Engineer: What surface does this nanobody cover on its target, a bacterial MnmC-like methyltransferase domain-containing protein?

The target sequence is: MKRELVKTADGSTTIYLPEWNEHYHSSHGALQEAQHVFIKHGLNPKSGDYLTIFEMGFGTGLNALLTYFASEKRNQYIHYIGLEAFPPSAEEIEGMNYTSFTRDEEAVEVFKKMHQVEWNVAREISEHFVLEKVGKQIQELEMGKETIDLCYYDAFGPRVQPELWTPEIFQKIYDWLSPGGVLVTYCAKGQVKRDLKSVGFEVTSLPGPPGKREMTKAVKKLF

The starting nanobody is: QVQLVESGGGLVQAGGSLRLSCAASGSISRLFLMGWYRQAPGKQRELVAAINKFGRTYYGDFVKGRFTISRGNAKNTVYLQMNSLSVEDTAVYYCAASRTFTGIVDPDYWGQGTQVTVSS

Co-folded model of the target and the binder:
């Protein structure tokens, strides 16, 4: 993961990093984006008691943390698979503080536990939430067909990592998704939408989070 | 260190049923997934069925509702109920387990296997 993009998540023990003091709105924007794209339009519409969620781009773990609490409120059991090619170092993890947007002491404990568990092992965060952090590139990852229900596609954008936004990658995710499965992403570029359609998704443009016009939702039909 | 012990294999006539059992022992607290794989002569090993710690099940395409995986009361035992067996189901059936869901394609631990033979 490139340091320039990670520096906004490099907090030590405060609500944000020293540079975050000057980028406070950026941290709030990341939370608003995650809540809108991944929780509101990804998780919340799924009615099942049990969901397997695949995240492309685990990053700082923000989406997993938000999913943990949203699913708990809805009595859902979650198996969360977070893929990251370049896991953060111990120092980078110690520098992160996602509790700046909540005063919930439980959130701090859950966040710490999510980062303390081993990579490449499924570990229980709670009775209702299992986290599996996978330290691989998506090209190396294999999962069975129709084994996931929801994909959070949160990789860096096509201009930064164009190799992650290709029909080949989308085909893998399409094959892993169960019928009725959903992919959500902040990205709204036309070529990305066309490539998602080309592998079989029904693609919808939805209103974006604050500061963005659109987001993308892609659905694998039940039929 | 995990040990997996299968039982229940054998000879059965086409259209019949068998129930396979697998008991896990050793360092089993970290197991997330247990399941059954099979390998017929000259073919690659393939997933038959798997069950995770939450009880969600996964089946190979060829199963088509004929087989059911379930978990025993002690949670360290899994069963495979195989109904409507045909000659194409003849294979060695292996119990397997993994500490990960992504291990569904490459399990961490394997049993010795049990032969299932379906006669016409």
């Amino acid at each position: 993961m490139k340091r320039e993009l990670v520096k906004t998540a490099d907090g030590s023990t405060t609500i944000y990093l020293p540079e975050w003091n000057e980028h406070y709105h950026s941290s709030h924007g990341a939370l608003q984006e995650a809540q809108h794209v991944f929780i509101k339009h990804g998780l919340n519409p799924k009615s099942g008691d049990y969901l397997t969620i695949f995240e492309m781009g685990f990053g700082t773990g923000l989406n997993a943390l938000l999913t943990y609490f949203a699913s708990e409120k809805r009595n859902q059991y979650i198996h969360y698979i977070g893929l990251e090619a370049f896991p953060p170092s111990a120092e980078e993890i110690e520098g992160m503080n996602y509790t700046s947007f909540t005063r919930d002491e439980e959130a701090v404990e859950v966040f710490k536990k999510m980062h303390q568990v081993e990579w490449n092992v499924a570990r229980e965060i709670s009775e209702h939430f299992v986290l599996e952090k996978v330290g691989k590139q998506i090209q190396e990852l294999e999962m069975g067909k129709e084994t996931i229900d929801l994909c959070y596609y949160d990789a860096f954008g096509p201009r930064v990592q164009p190799e992650l936004w290709t029909p080949e990658i989308f085909q893998k995710i399409y094959d892993w998704l169960s019928p009725g499965g959903v992919l959500v992403t902040y990205c709204a570029k036309g070529q990305v939408k066309r490539d998602l359609k080309s592998v079989g998704f029904e693609v919808t443009s939805l209103p974006g989070p604050p500061g963005k016009r659109e987001m993308t939702k892609a659905v694998k039909k039940l039929f | 260190q995990v040990q997996l012990v299968e039982s229940g294999g054998g000879l059965v006539q086409a259209g019949g049923s068998l129930r396979l059992s697998c008991a896990a022992s050793g360092s089993i607290s970290r197991l997330f997934l247990m399941g059954w794989y099979r390998q017929a002569p000259g073919k690659q090993r393939e997933l038959v069925a798997a069950i995770n710690k939450f009880g969600r099940t996964y089946y190979g395409d060829f199963v088509k509702g004929r087989f059911t995986i379930s978990r025993g009361n002690a949670k360290n035992t899994v069963y495979l109920q195989m109904n409507s067996l045909s000659v194409e189901d003849t294979a060695v059936y292996y119990c397997a387990a993994s500490r990960t869901f992504t291990g569904i394609v490459d399990p961490d631990y394997w049993g010795q296997g049990t032969q299932v033979t379906v006669s016409s």

Analyst: It covers target strands carrying Tyr50, His79, Val130 and Glu132, plus loops around Ala122 and Met143. Numbering is sequential along each chain, not by antibody convention. All structures and outcomes here are computed rather than measured. Each variant is built on the template, the best design so far.

Engineer: Would Tyr58→Met/Thr102→Lys/Val105→Phe hurt the binder's grip?

Analyst: Yes, predicted binding weakens greatly. In the template, CDR2's Tyr58 rests on target Thr147. In CDR3, Thr102 hydrogen-bonds to target Glu132 and, like Val105, meets target Met143. Larger side chains may crowd that patch, but the variant has no reliable pose to check.

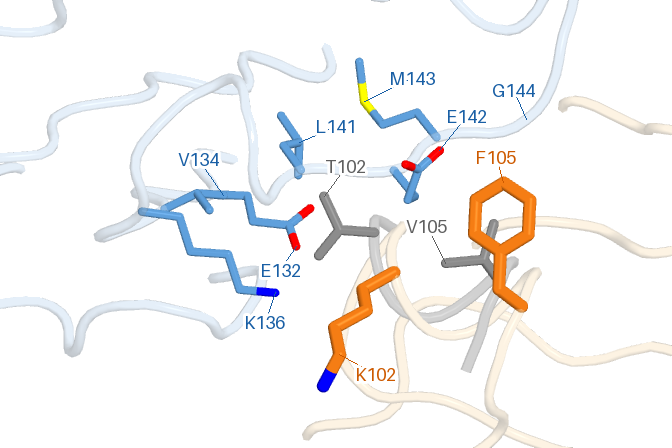
Thr102→Lys/Val105→Phe near target Glu132 and Met143, with old side chains gray, new ones orange and target residues blue. Dashes in these pictures mark polar contacts in a single prediction; the text counts only contacts that most of the models share.

Engineer: What's Arg56→Tyr likely to do to binding?

Analyst: Likely diminish it. CDR2's Arg56 lies against target Tyr50, hydrogen-bonds to target Thr52 and forms a salt bridge with target Asp149. The variant's placement is uncertain, but a rigid ring may fit poorly here.

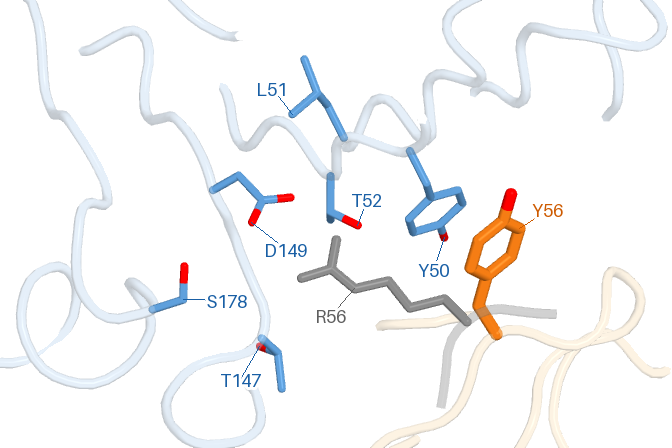
Arg56→Tyr near target Tyr50, Thr52 and Asp149.

Engineer: Does Phe32→Tyr/Tyr58→Asp/Arg99→Tyr outperform the template?

Analyst: No, it is predicted to underperform badly. CDR1's Phe32 sits against target His79, Ala122 and Val130, CDR3's Arg99 bonds backbone to backbone with that alanine, and Tyr58 covers target Thr147. With no dependable new pose, no single swap can be blamed.

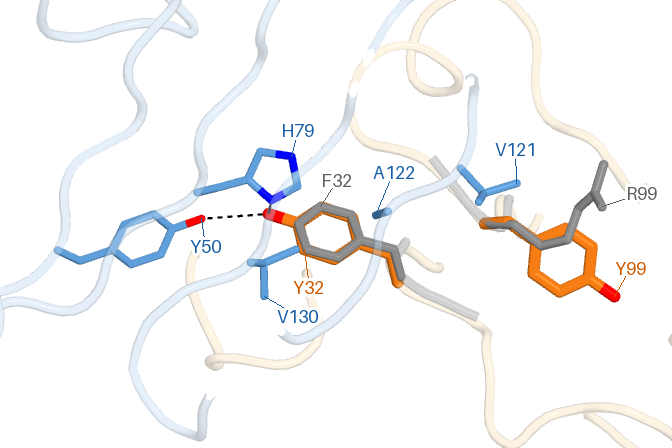
Phe32→Tyr/Arg99→Tyr near target His79, Ala122 and Val130.

Engineer: Does Arg30→Ser/Tyr58→Phe/Thr100→Val do anything to binding at all?

Analyst: Yes, it weakens modelled binding. Serine cannot keep the salt bridge from CDR1's Arg30 to target Glu118. The other swaps remove hydroxyls, from Tyr58 beside target Thr147 and from Thr100 beside target Val121 and Glu132. The new contacts are unresolved.

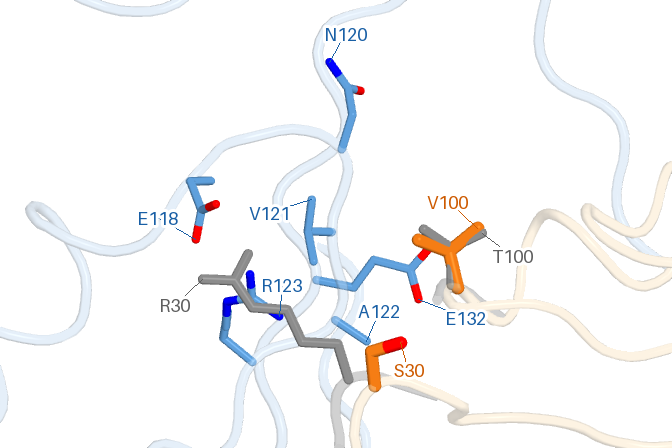
Arg30→Ser/Thr100→Val near target Glu118, Val121 and Glu132.

Engineer: Would Arg99→Lys hurt the grip?

Analyst: No, binding is expected to hold steady, and the template stays. Lysine keeps the backbone hydrogen bond to target Ala122, which plausibly needs no particular side chain, though binder Phe101 loses touch with target Met143.

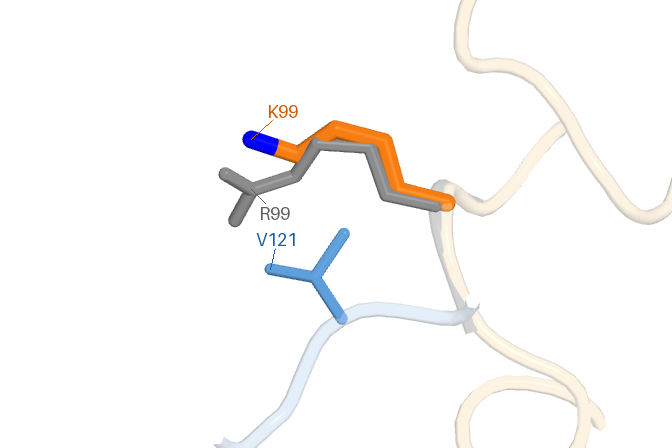
Arg99→Lys near target Val121.

Engineer: What's Arg30→Ser/Phe54→Asp/Thr100→Val likely to do?

Analyst: Likely diminish binding sharply, leaving no trustworthy pose. CDR2's Phe54 nestles among target Tyr50, Tyr77 and Val130, where burying a charge would be costly. The other swaps also appear in a milder loss, so aspartate is a suspect, though not isolated.

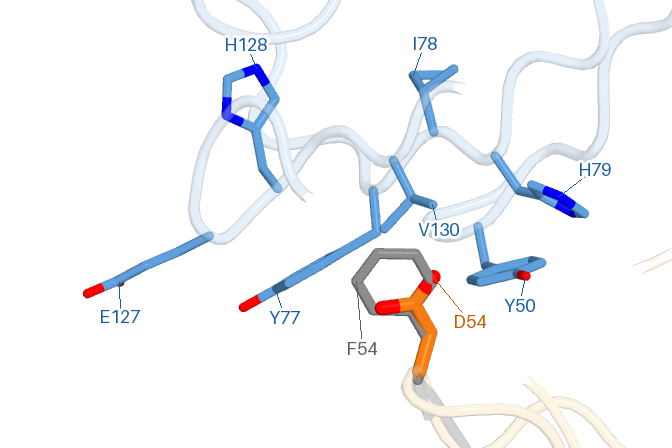
Phe54→Asp, laid onto the template's pose, near target Tyr50, Tyr77 and Val130.

Engineer: Does Arg30→Tyr/Phe54→Trp/Arg56→Asn outperform the template?

Analyst: No, they perform alike in the prediction, so the template stays. Both arginines' salt bridges go, with Tyr30 just grazing target Arg123 and Asn56 still against target Tyr50. Trp54 keeps the old ring's contacts and adds target Ile78 and His79, perhaps offsetting those losses.

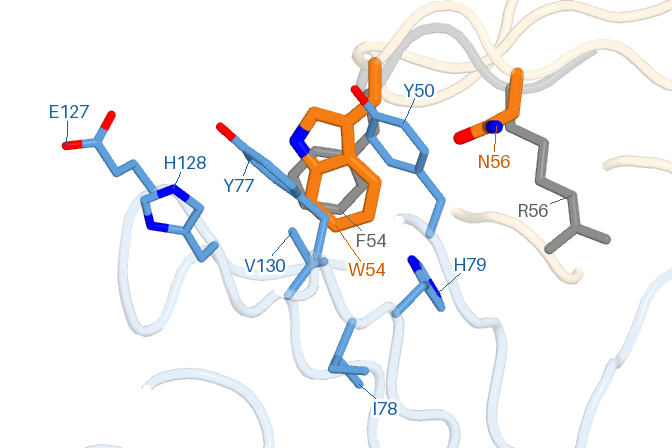
Phe54→Trp/Arg56→Asn near target Tyr50, Ile78 and His79.

Engineer: Does Arg99→Asn/Thr102→Glu/Val105→Ala do anything to binding?

Analyst: Yes, computed binding weakens greatly. Glu102 would bring a negative charge beside target Glu132, threonine's former partner, and Ala105 offers less surface to target Glu142 and Met143. Both are inferences, since no credible pose emerges.

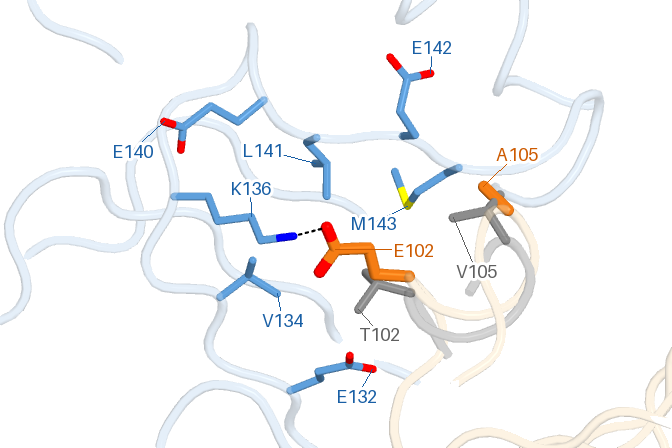
Thr102→Glu/Val105→Ala near target Glu132, Glu142 and Met143.

Engineer: Would Lys53→Arg/Tyr58→Glu/Phe101→Arg hurt the grip?

Analyst: Yes, predicted binding falls steeply, and the placement is uncertain. Arginine could preserve Lys53's salt bridge to target Glu124, but the other swaps replace rings with charges. Phe101's largely nonpolar site, among target His79, Ile81, Met143 and Thr147, probably suits arginine poorly.

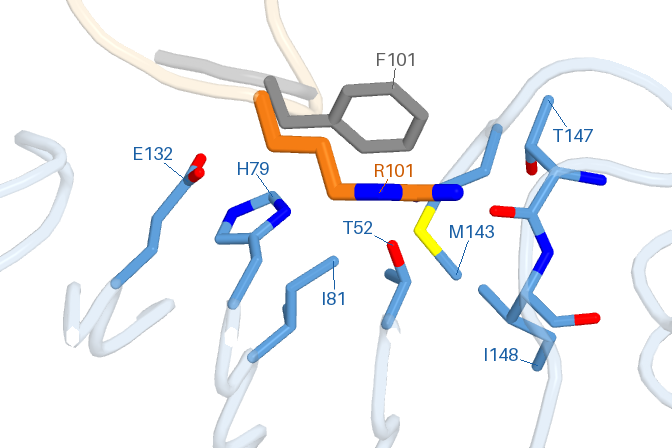
Phe101→Arg, laid onto the template's pose, near target His79, Ile81 and Met143.

Engineer: What's Arg30→Lys/Phe32→Asp/Phe101→Gly likely to do?

Analyst: Likely diminish binding severely. Lysine keeps Arg30's charge, but both binder rings around target His79 disappear. Lost hydrophobic contact is a plausible cause, with no firm pose to confirm it.

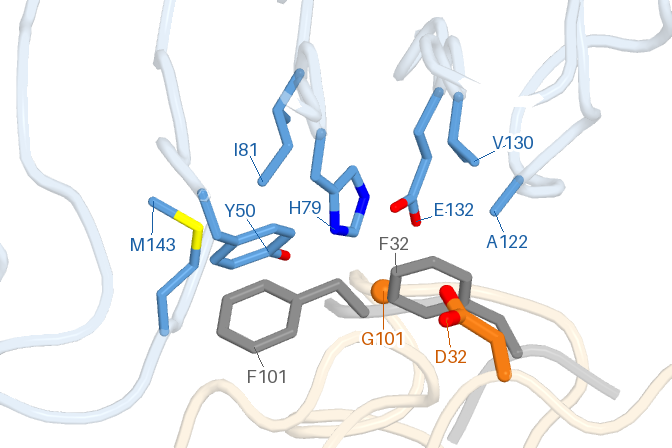
Phe32→Asp/Phe101→Gly near target His79, Ile81 and Val130.

Engineer: Does Asn52→Met/Val105→Trp outperform the template?

Analyst: No, it is predicted to underperform. Methionine lacks the amide of CDR2's Asn52, which hydrogen-bonds to target Tyr50, and tryptophan may be too bulky for valine's place against target Glu142 and Met143. Where either ends up is unclear.

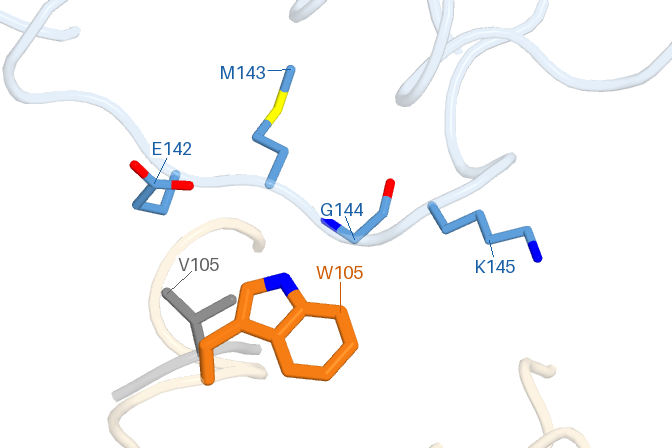
Val105→Trp near target Glu142 and Met143.

Engineer: Does Phe32→Tyr/Arg56→Lys/Thr102→Val do anything to binding?

Analyst: Yes, it strengthens predicted binding and becomes the template. Tyr32 keeps the ring's contacts and adds a hydrogen bond to target His79. Lys56 loses the bond to target Thr52 but still reaches target Tyr50 and Asp149. Val102 trades a side-chain hydrogen bond to target Glu132 for close packing, keeping the backbone bond and its contact with target Leu141 and Met143. No swap alone earns the credit.

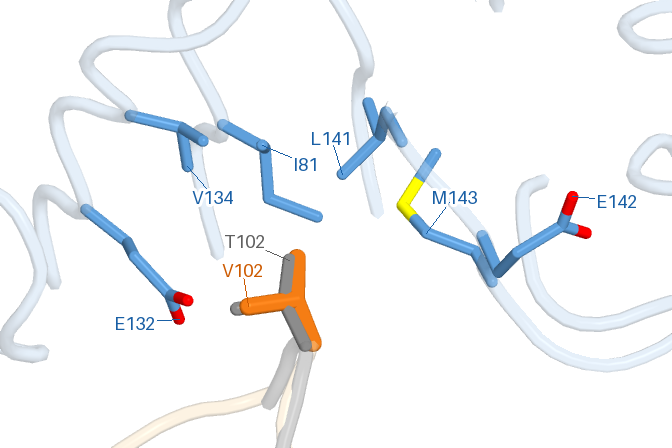
Thr102→Val near target Glu132, Leu141 and Met143.

Engineer: Would Leu31→Ile/Arg99→Gly hurt the grip?

Analyst: No, it is predicted to improve it, and both swaps carry forward. The contacts don't explain why: neither residue at binder position 31 steadily touches the target, and Gly99 keeps the same backbone bond to target Ala122.

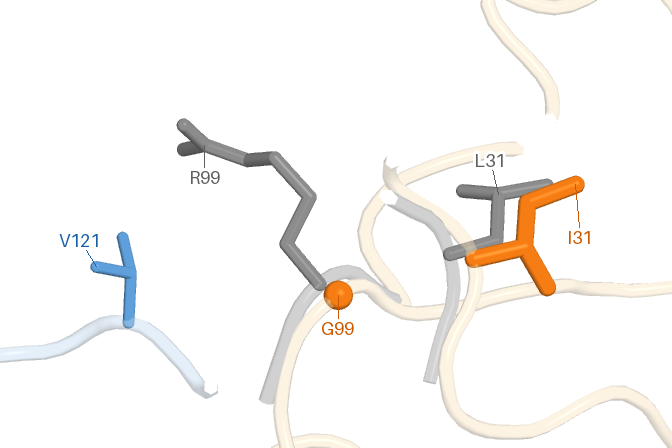
Leu31→Ile/Arg99→Gly, shown with target Val121.

Engineer: What's Phe101→Leu likely to do?

Analyst: Likely enhance binding, so it joins the template. Leucine keeps only the contact with target His79 and the backbone bond to target Glu132. Elsewhere, binder Tyr32 and Asn52 gain hydrogen bonds to target Tyr50, while Phe54 loses its backbone bond there and Lys56 its salt bridge. A smaller nonpolar residue may let neighbouring loops settle better.

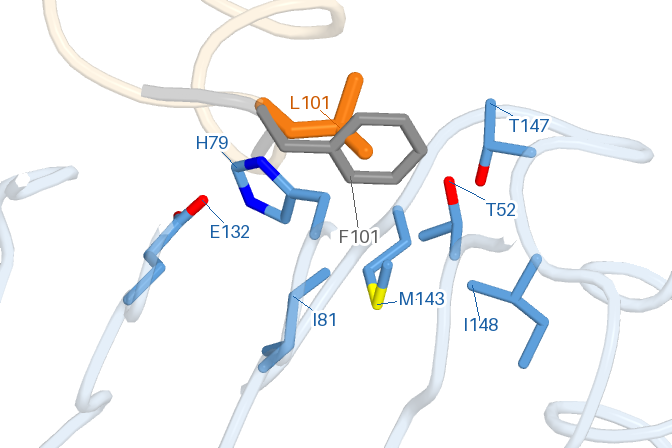
Phe101→Leu near target His79, Ile81 and Glu132.

Engineer: Does Val102→Ser outperform the template?

Analyst: No, it underperforms in the prediction. Serine adds a side-chain hydrogen bond to target Glu132 but gives up valine's snug fit against that residue and target Leu141 and Met143. Nonpolar contact seems worth more here.

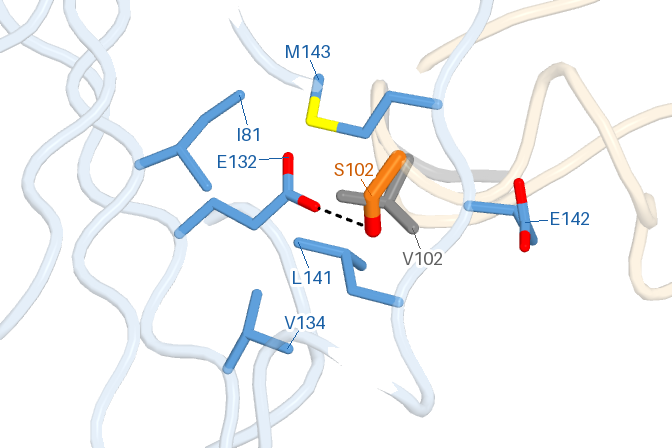
Val102→Ser near target Glu132, Leu141 and Met143.

Engineer: Does Ile104→Val do anything at all?

Analyst: Yes, it weakens computed binding. Either residue at this CDR3 position only brushes target Gly144, so local contacts don't explain it. Binder Tyr32 loses its hydrogen bond to target Tyr50, suggesting an indirect effect.

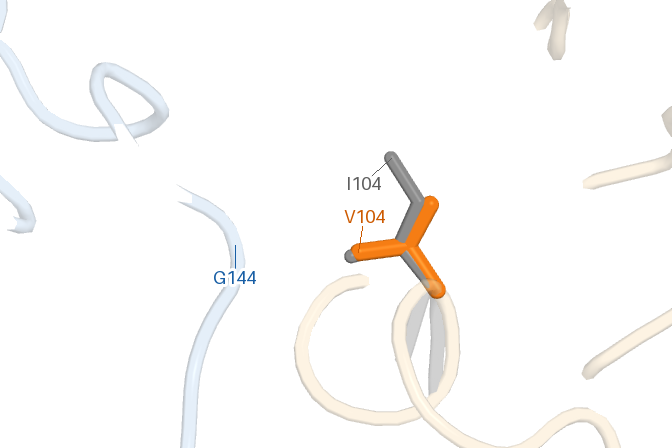
Ile104→Val near target Gly144.

Engineer: Would Gly99→Arg hurt the grip?

Analyst: No, binding is expected to hold steady, so Gly99 stays. Arginine adds contact with target Val121 and keeps the backbone bond to target Ala122. That hints that Ile31 contributes to the earlier paired gain, though the template now differs.

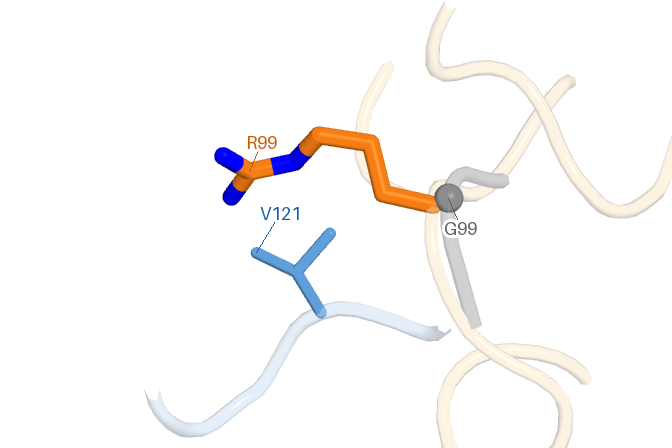
Gly99→Arg near target Val121.

Engineer: Which design is best overall?

Analyst: The one carrying Leu31→Ile/Phe32→Tyr/Arg56→Lys/Arg99→Gly/Phe101→Leu/Thr102→Val. It is predicted to bind far better than the start, with a confidently modelled interface.

Its sequence is: QVQLVESGGGLVQAGGSLRLSCAASGSISRIYLMGWYRQAPGKQRELVAAINKFGKTYYGDFVKGRFTISRGNAKNTVYLQMNSLSVEDTAVYYCAASGTLVGIVDPDYWGQGTQVTVSS

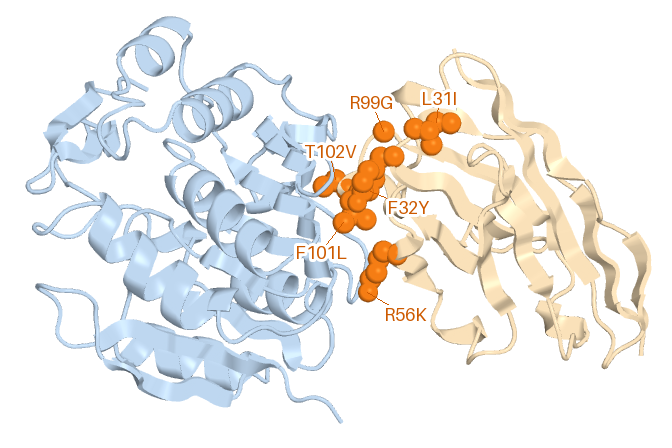
The whole final complex, target pale blue and binder pale orange, with side chains that differ from the start as orange spheres.

Engineer: So what does this target want from a binder?

Analyst: The predictions favor a CDR3 anchored by backbone bonds, from position 99 to target Ala122 and from 101 and 102 to target Glu132. Binder position 99 accepts glycine, arginine or lysine, while mid-sized nonpolar residues suit the stretch beyond: Leu101, Val102, Ile104 and Val105.

Around target Tyr50 and His79, they favor aromatic residues at binder positions 32 and 54, with hydrogen bonds from Tyr32 and Asn52. Binder Tyr58 covers target Thr147, and binder Lys53 and Asp61 form salt bridges with target Glu124 and Lys145, respectively.

They disfavor tyrosine at binder position 56, serine at 102 and valine at 104. Charges at 32, 54, 58, 101 or 102 and large rings at 105 also look risky, though that evidence comes only from combined swaps.